A proline set in a strand, with leucines close by, marked the site studied on the target, an OmpW family protein from Alphaproteobacteria. The binder was a 93-residue minibinder that met it with two helices. Every structure and binding outcome described here was computed, and none was measured.

Target sequence: MKTLFCAGAALCLLAAGQAAAQEPWYAAKSDGDWLVRLRGIAVVPDESLTLDQIAGADADVDTAYMPELDISYFFTPNLALELILATTPHDVAGRGSLNGANLGDVWLLPPTLTAQYHVTQLGAWTGNPALGKIKPYFGAGINYTIFYNTDSGQFDKIDYDDTFGWALQAGVDIALQEGLYLNFDVKKLWLETDVTVTSGATRLTGEVTLDPWIFGVGVGYRF

Starting binder sequence: GKEEIEKMIEEEAVILTKIAKRITKKFLDYQKKFRKLLKKLKKAEDDGDDDEAAKVELQLAKLKAKLGTKHITEMFKFWLHATVYVMAVRALQ

Predicted starting complex, target first:
């Protein structure tokens, strides 16, 4: 984490320290059609588990921290699509009637596509030109989540089905200099899928709900 | 083992730093070229030279396409190596 933080901080510091004062750099911010961001994200599940064969089963799925790559295209200064790419590992522990069970890990790979409205008018609406560099946005979209694992814990096999889900998104891009943005982002995904747990002759079936909140901070380059 | 993972973490840290420096350099180089072309465009517009203005606008489009692609490539590489770095740190825990 130190190197990722240091590399991200170095990117921000170098850009800020080498950004010569340019007349009116934030006023020219909408000329580019593309915005590519790197975010550090925290993926916080709001999880539950049901198993058909075991009453009272539940699971904990921990928070994961990973880098995210985001590619946005602006059809107008206010309307954009964003493709969101990341993969995150989560440790899974049994709870309830499964308390103490090791369910291994699960990796989420949820490519997400959102349509977004970006507010560019805060300077004009508030009468404060400095607020023109603050550009909040809101979005909604879909994800397709691929699940995979490298460790099924104390069980022979744990299989998760791929699934489609919905996404909601809100965030803010803050212009640091021409073409360079600081970003804060929050997403809510709706993810649930079927799970099959195999151990010896035993086969357990059920459903896991993940529905994570995803918090991000990053930097973006617009061109 | 543990020592091999720690070596991989250190190697990825060096790679990530090199990529971040390249991204910063490419951004600054783009910014310089972009500003030069914007000055040429403003001059052509002030002079009423429509042929020169159209020529400079094409140069701006070429600049965006060329350097944008290179920036995306470097940011993708950073993302991949950052992912490997975090995986390695997690493996030590």
């Amino acid at each position: 984490m130190k190197t990722l933080f240091c590399a991200g901080a170095a990117l921000c510091l170098l850009a800020a320290g080498q950004a010569a004062a340019q007349e009116p750099w934030y006023a020219a911010k909408s000329d580019g059609d593309w915005l590519v961001r790197l975010r550090g994200i925290a993926v916080v599940p709001d999880e539950s588990l049901t198993l058909d064969q075991i009453a009272g089963a539940d699971a904990d799925v921990d928070t994961a921290y990973m880098p995210e790559l985001d590619i946005s295209y602006f059809f107008t200064p206010n309307l954009a699509l964003e493709l969101i790419l990341a993969t995150t590992p989560h440790d899974v522990a049994g709870r309830g009637s499964l308390n103490g069970a090791n369910l291994g890990d699960v990796w989420l790979l949820p490519p997400t596509l959102t349509a977004q409205y970006h507010v560019t008018q805060l300077g004009a609406w508030t009468g404060n030109p400095a607020l023109g560099k603050i550009k909040p946005y809101f979005g909604a979209g879909i994800n397709y989540t691929i699940f995979y694992n490298t460790d099924s814990g104390q069980f022979d096999k744990i299989d998760y089905d791929d699934t489609f889900g919905w996404a909601l998104q809100a965030g803010v891009d803050i212009a640091l200099q021409e073409g360079l943005y600081l970003n804060f982002d929050v997403k809510k995904l709706w993810l649930e899928t079927d799970v099959t747990v195999t151990s010896g002759a035993t086969r357990l079936t059920g459903e896991v709900t993940l529905d994570p909140w995803i918090f991000g901070v990053g930097v973006g380059y617009r061109f | 083992g543990k020592e091999e993972i720690e070596k991989m973490i250190e190697e990825e840290a060096v790679i990530l730093t090199k990529i971040a420096k390249r991204i910063t350099k490419k951004f600054l180089d783009y910014q310089k070229k972009f500003r030069k072309l914007l000055k040429k465009l403003k001059k052509a517009e002030d002079d009423g030279d429509d042929d020169e203005a159209a020529k400079v606008e094409l140069q701006l489009a070429k600049l965006k396409a060329k350097l944008g692609t290179k920036h995306i490539t470097e940011m993708f590489k950073f993302w991949l190596h950052a992912t490997v770095y975090v995986m390695a740190v997690r493996a030590l825990q």

In the starting model, binder helix 2 lay across that proline, target Pro67, and its hydrophobic neighbours, while helix 1 reached target Glu178 and Tyr221. Each candidate was made from, and compared with, the best design so far, termed the parent.

## Candidate 1: position 79

Replacing binder tryptophan 79 with alanine gave a verdict of greatly impaired predicted binding. From helix 2, the tryptophan had rested against target Pro67, Glu68, Leu69 and Leu85 and hydrogen-bonded to the Pro67 backbone. With alanine, the binder could not be placed reliably, probably because a methyl group could not cover so broad a surface.

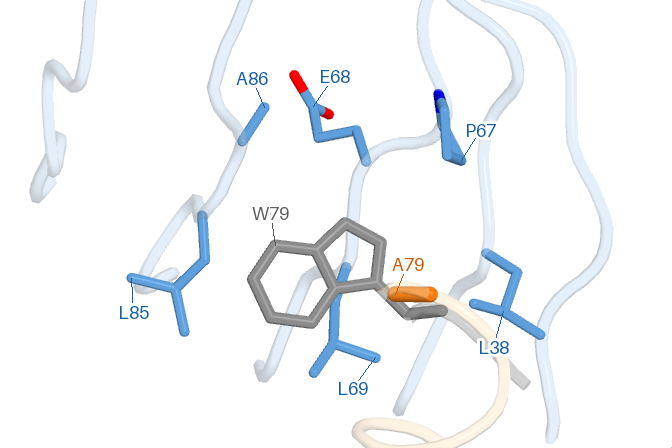
Binder tryptophan 79 to alanine, overlaid on the parent's pose, with the old side chain gray, the new one orange and target residues, including Pro67, Leu69 and Leu85, blue. In every panel, a dashed line is a polar contact in that particular model; only those that persist from model to model count as bonds in the text.

## Candidate 2: position 82

Changing binder alanine 82 to proline appeared to impair modelled binding severely. The alanine had sat against target Pro67, whereas the candidate yielded no dependable complex. Proline lacks the amide hydrogen needed for helical hydrogen bonding, so it may have distorted helix 2 within the interface.

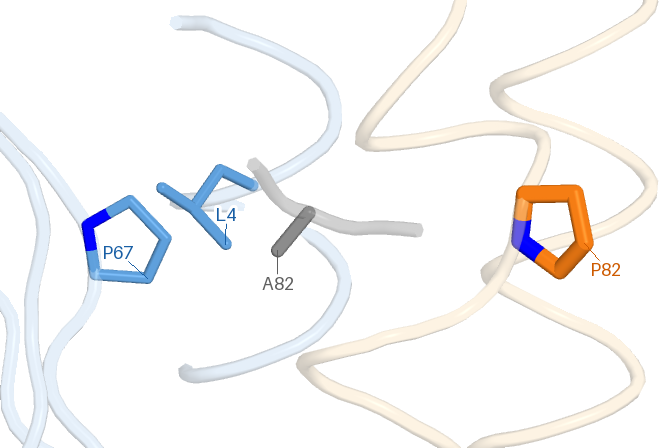
Binder alanine 82 to proline, overlaid on the parent's pose, with target Leu4 and Pro67.

## Candidate 3: position 35

Arginine 35 to asparagine, when placed in the parent, left predicted binding about where it was. Helix 1 lost a salt bridge to target Glu178, and the asparagine found no lasting partner, while binder Tyr85 gained contact with target Met1. The bridge seemed dispensable in this setting, and the parent was retained.

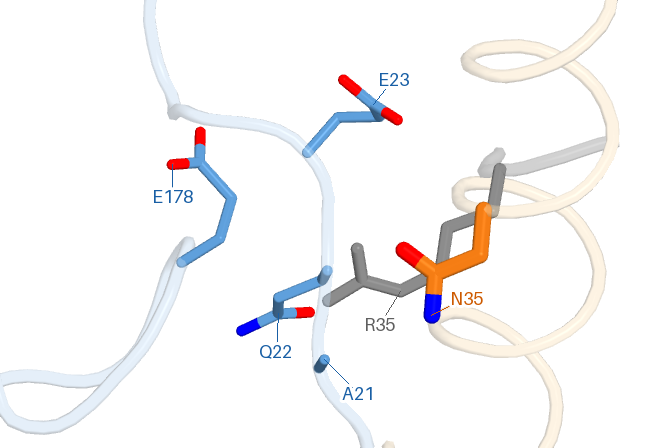
Binder arginine 35 to asparagine, with target Gln22, Glu23 and Glu178.

## Candidate 4: position 28

For binder leucine 28 to glutamine, the computed verdict was an improved binder. Neither side chain at this helix 1 position touched the target consistently, so the contacts did not explain the gain. The candidate became the parent.

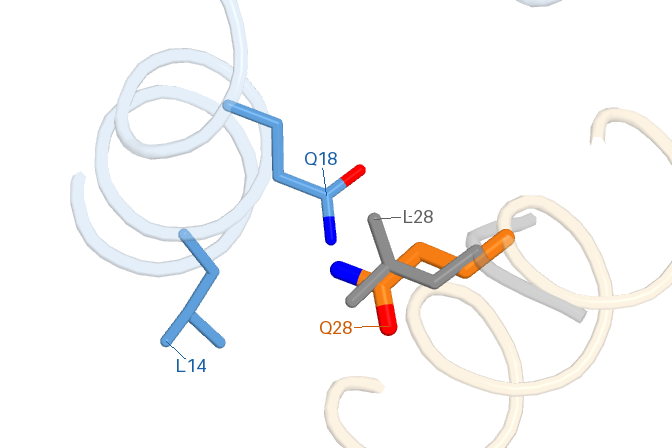
Binder leucine 28 to glutamine, with target Leu14 and Gln18.

## Candidate 5: positions 31 and 85

Together, binder glutamine 31 to alanine and tyrosine 85 to leucine appeared to weaken predicted binding greatly. On helix 1, Gln31 had hydrogen-bonded to the backbone of target Glu178, which alanine only grazed. Position 85 on helix 2 had no persistent contact before or after. Binder Phe27 and Arg35 gained packing with target Gln177 and Glu178 respectively, and binder Met75 left target Tyr221. The missing hydrogen bond was a plausible cause, but neither replacement was tested alone, and neither was kept.

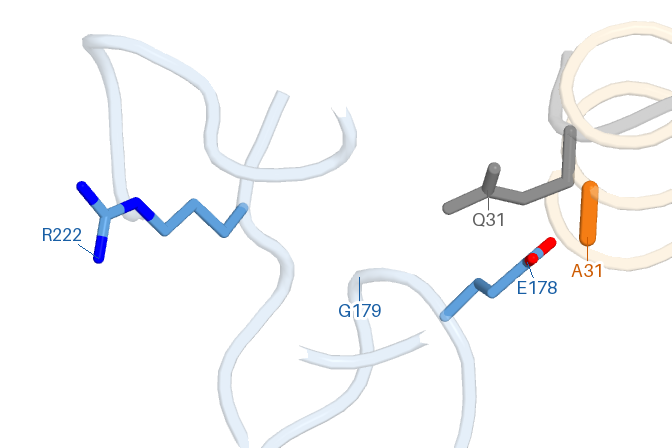
Binder glutamine 31 to alanine, with target Glu178, Gly179 and Arg222.

## Candidate 6: positions 26 and 27

Lysine 26 to leucine and phenylalanine 27 to isoleucine, introduced into helix 1 of the parent, shifted modelled binding favorably. Position 26 made no regular target contact in either form. The phenylalanine had touched target Gly179, Leu180 and Tyr221, of which the smaller isoleucine kept only Tyr221. Binder Tyr30 gained contact with that tyrosine as binder Ile23 and Met75 lost it, and binder His71 reached target Val36. Repacking around the tyrosine may have helped, although the credit could not be divided. Both replacements were carried forward.

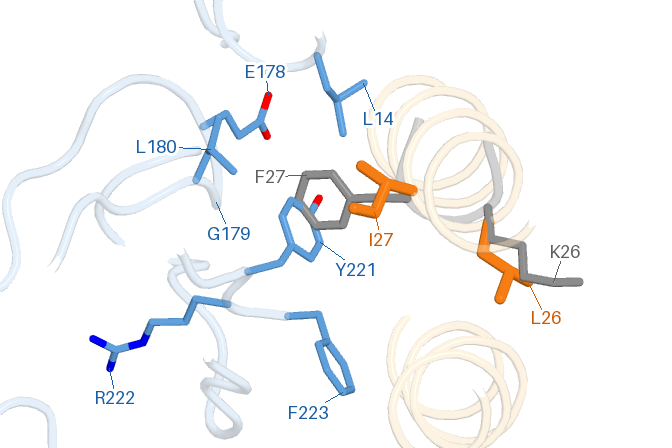
Binder lysine 26 to leucine and phenylalanine 27 to isoleucine, with target Gly179, Leu180 and Tyr221.

## Candidate 7: position 64

The binder with lysine 64 changed to proline was judged greatly impaired in the prediction. The lysine had formed a salt bridge with target Asp33 and leaned on target Phe223, and proline kept only the latter contact. Binder Gln31 gained a hydrogen bond to target Gln177, and binder His71 moved from target Val36 to Tyr221. The lost charge pair, strain in helix 2, or both could have been responsible.

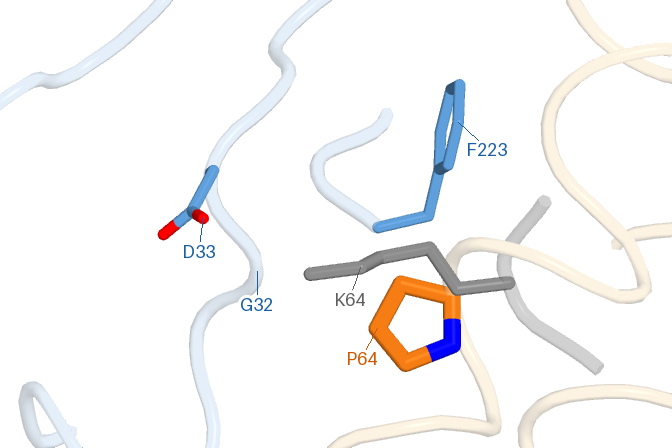
Binder lysine 64 to proline, with target Gly32, Asp33 and Phe223.

## Candidate 8: position 75

Binder methionine 75 to alanine appeared to have essentially no effect on computed binding. The methionine, on helix 2, had lain against target Val36 and Leu38, whereas alanine merely brushed these residues and Leu69. A long side chain was apparently unnecessary here, but the parent kept its methionine.

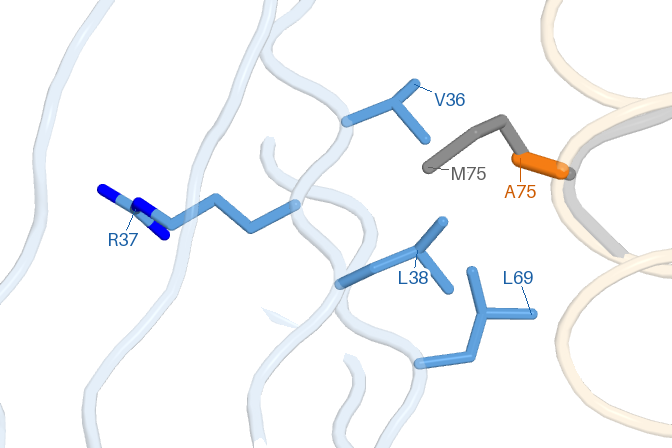
Binder methionine 75 to alanine, with target Val36, Leu38 and Leu69.

## Candidate 9: positions 75 and 78

Placed in the parent together, methionine 75 to leucine and phenylalanine 78 to isoleucine shifted predicted binding sharply for the worse. Both helix 2 positions still touched target Leu38, and position 75 still reached target Val36. However, the binder moved on the target, and its Leu67 met target Phe223. The branched side chains may have fitted the strand surface less well, although the retained contacts did not reveal which replacement was costly.

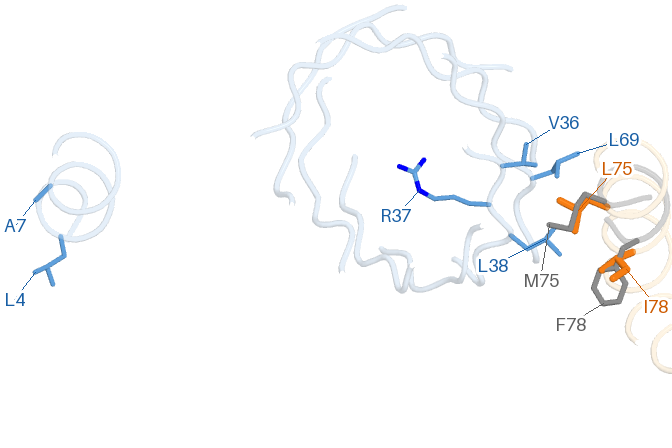
Binder methionine 75 to leucine and phenylalanine 78 to isoleucine, with target Val36 and Leu38.

## Candidate 10: position 72

The modelled verdict on binder isoleucine 72 to phenylalanine was a roughly equivalent binder. This helix 2 position kept target Val36 but exchanged target Phe223 for Ile71 as the pose changed. One hydrophobic contact seemingly compensated for the other, and the replacement was not adopted.

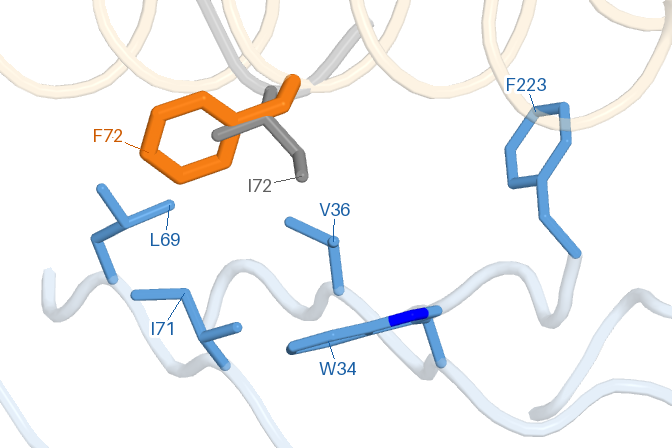
Binder isoleucine 72 to phenylalanine, with target Val36, Ile71 and Phe223.

## Candidate 11: position 38

Changing the binder's leucine 38 to glutamine appeared to make little difference to predicted binding. Neither residue engaged the target steadily from this part of helix 1, which was consistent with the result. Binder His71 picked up target Tyr221 without evident benefit, and the leucine stayed.

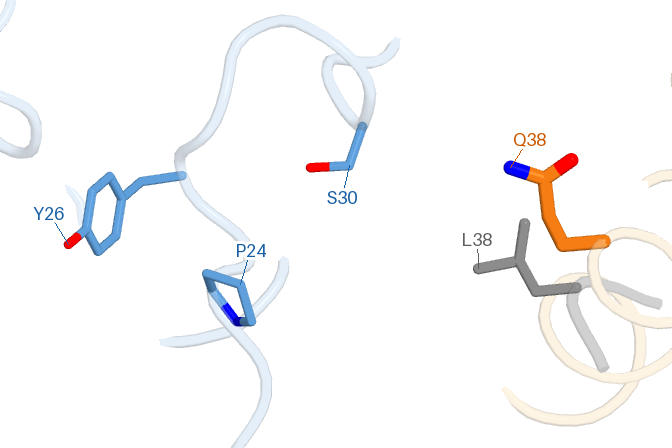
Binder leucine 38 to glutamine, with target Pro24, Tyr26 and Ser30.

## Candidate 12: position 79

Tryptophan 79 to phenylalanine, when made in the parent, left computed binding much as it was. Phenylalanine lost the hydrogen bond to the target Pro67 backbone but preserved packing with target Leu38, Pro67, Glu68, Leu69, Leu85 and Ala86. Set beside the alanine result, this suggested that coverage by a large ring mattered more than the hydrogen bond. Tryptophan remained in the parent.

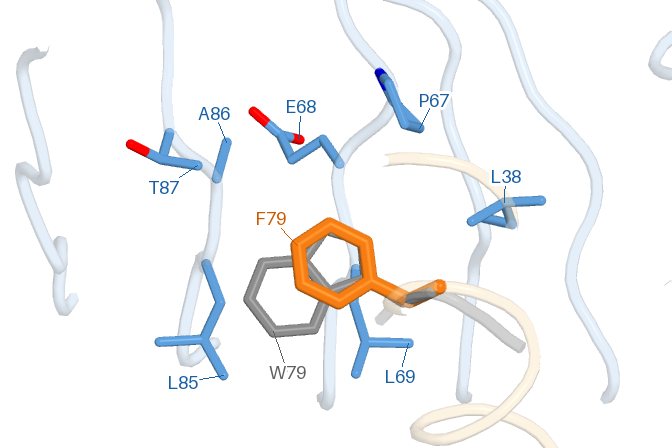
Binder tryptophan 79 to phenylalanine, with target Leu38, Pro67, Leu69 and Leu85.

## Candidate 13: position 90

Binder arginine 90 to leucine was predicted to give a severely impaired binder. Near the end of helix 2, the arginine had lain against target Pro89 and formed a salt bridge with target Asp91. With leucine, no trustworthy pose emerged. Being shorter and uncharged, leucine presumably could not secure this end of the helix to an acidic patch.

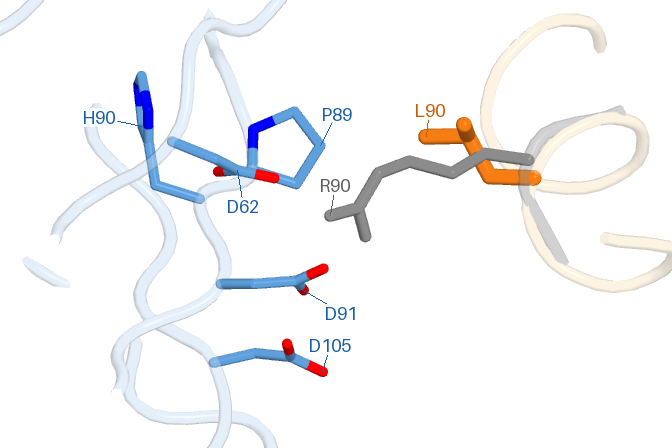
Binder arginine 90 to leucine, overlaid on the parent's pose, with target Asp62, Pro89 and Asp91.

## Candidate 14: position 76

Binder phenylalanine 76 to valine had no apparent effect on modelled binding. Both side chains reached target Leu69 from helix 2, and binder His71 added a contact with target Tyr221. A smaller hydrophobic group seemed sufficient, though the parent went unchanged.

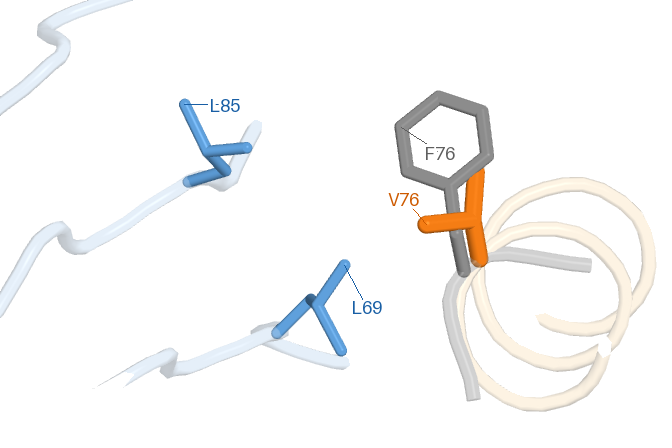
Binder phenylalanine 76 to valine, with target Leu69 and Leu85.

## Candidate 15: position 67

Leucine 67 to phenylalanine, placed in helix 2 of the parent, moved predicted binding in a favorable direction. The leucine had lacked a stable target contact, whereas the new ring met target Tyr221 and Phe223, probably forming a useful aromatic cluster. On helix 1, binder Arg35 gained target Tyr26, and binder Leu38 gained target Trp25 and Lys29, which may also have contributed. This candidate became the parent.

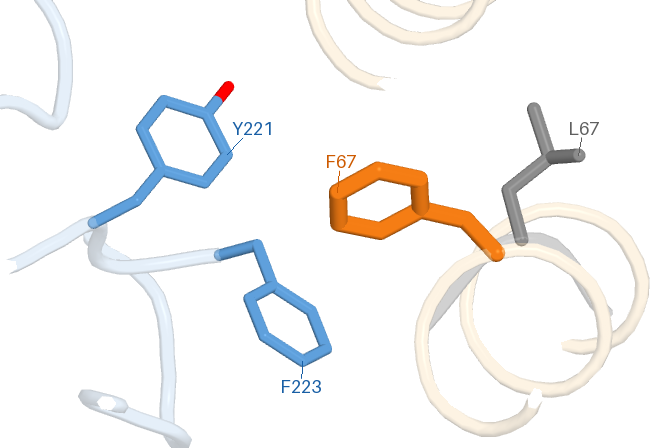
Binder leucine 67 to phenylalanine, with target Tyr221 and Phe223.

## Candidate 16: positions 71 and 82

For binder histidine 71 to arginine with alanine 82 to methionine, both on helix 2, the computed verdict was much poorer binding. Arginine kept target Phe223 but traded Val36 for Tyr221, while methionine still touched target Pro67. The binder shifted, gaining contacts with target Phe223 and Arg37 through its Ile72 and Met75. Binder Leu38, Lys64 and Phe67 lost packing with target Lys29, Phe223 and Tyr221, respectively. Either longer side chain could have displaced the helix, and neither was retained.

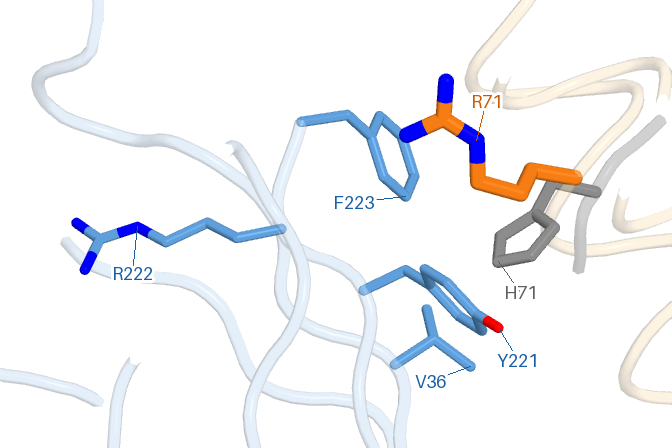
Binder histidine 71 to arginine, with target Val36, Tyr221 and Phe223.

## Candidate 17: position 75

Binder methionine 75 to phenylalanine appeared to impair predicted binding. In this parent, methionine touched target Val36 and Leu69, whereas the ring lay on Val36, Arg37 and Leu38. Binder His71 and Ile72 gained target Tyr221 and Phe223 respectively, but binder Phe67 lost both, and binder Gln31 lost its hydrogen bond to Tyr221. Since alanine had been tolerated earlier, rigid bulk here may have disturbed more valuable contacts nearby.

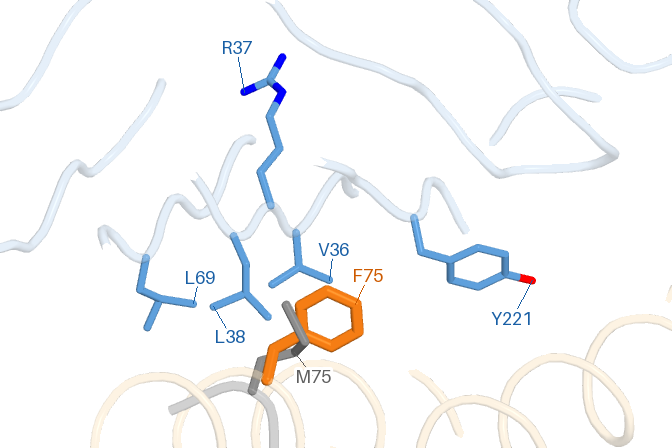
Binder methionine 75 to phenylalanine, with target Val36, Arg37, Leu38 and Leu69.

## The preferred design and its interface

Candidate 15 was the best design overall, with predicted binding far better than that of the start and a confidently modelled interface. It carried lysine 26 to leucine, phenylalanine 27 to isoleucine, leucine 28 to glutamine and leucine 67 to phenylalanine.

Final binder sequence: GKEEIEKMIEEEAVILTKIAKRITKLIQDYQKKFRKLLKKLKKAEDDGDDDEAAKVELQLAKLKAKFGTKHITEMFKFWLHATVYVMAVRALQ

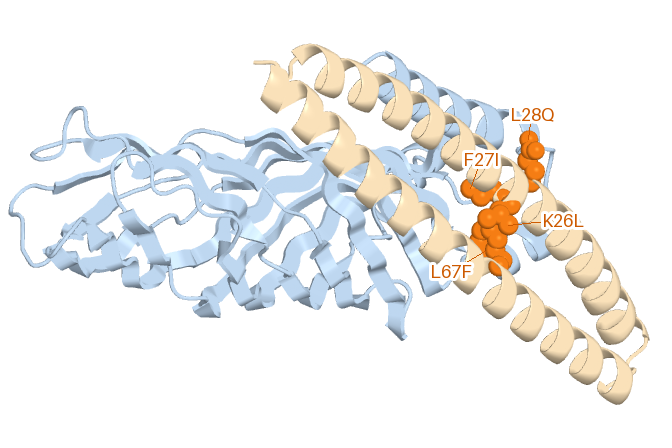
The whole final complex, with the target pale blue, the binder pale orange and side chains that differ from the start as orange spheres.

On binder helix 2, the predictions favored a large aromatic residue at position 79, either tryptophan or phenylalanine, over target Pro67 and the nearby leucines, and phenylalanine at 67 against target Tyr221 and Phe223. They also favored keeping positive charges at both ends of this hydrophobic stretch, with binder Arg90 facing target Asp62 and Asp91 and binder Lys64 facing target Asp33, although the lysine was compared only with proline. On helix 1, they preferred Leu26 and Ile27 as a pair, Gln28 for reasons the contacts left unclear, and probably a hydrogen-bonding Gln31.

Binder positions 35, 38, 72 and 76 each tolerated the replacement tried, though 35 and 38 were tested before they acquired their final contacts. Position 75 accepted methionine or alanine. The predictions disfavored proline in helix 2, alanine at 79, leucine at 90 and phenylalanine at 75, as well as the paired introduction of branched residues at 75 and 78 or longer ones at 71 and 82.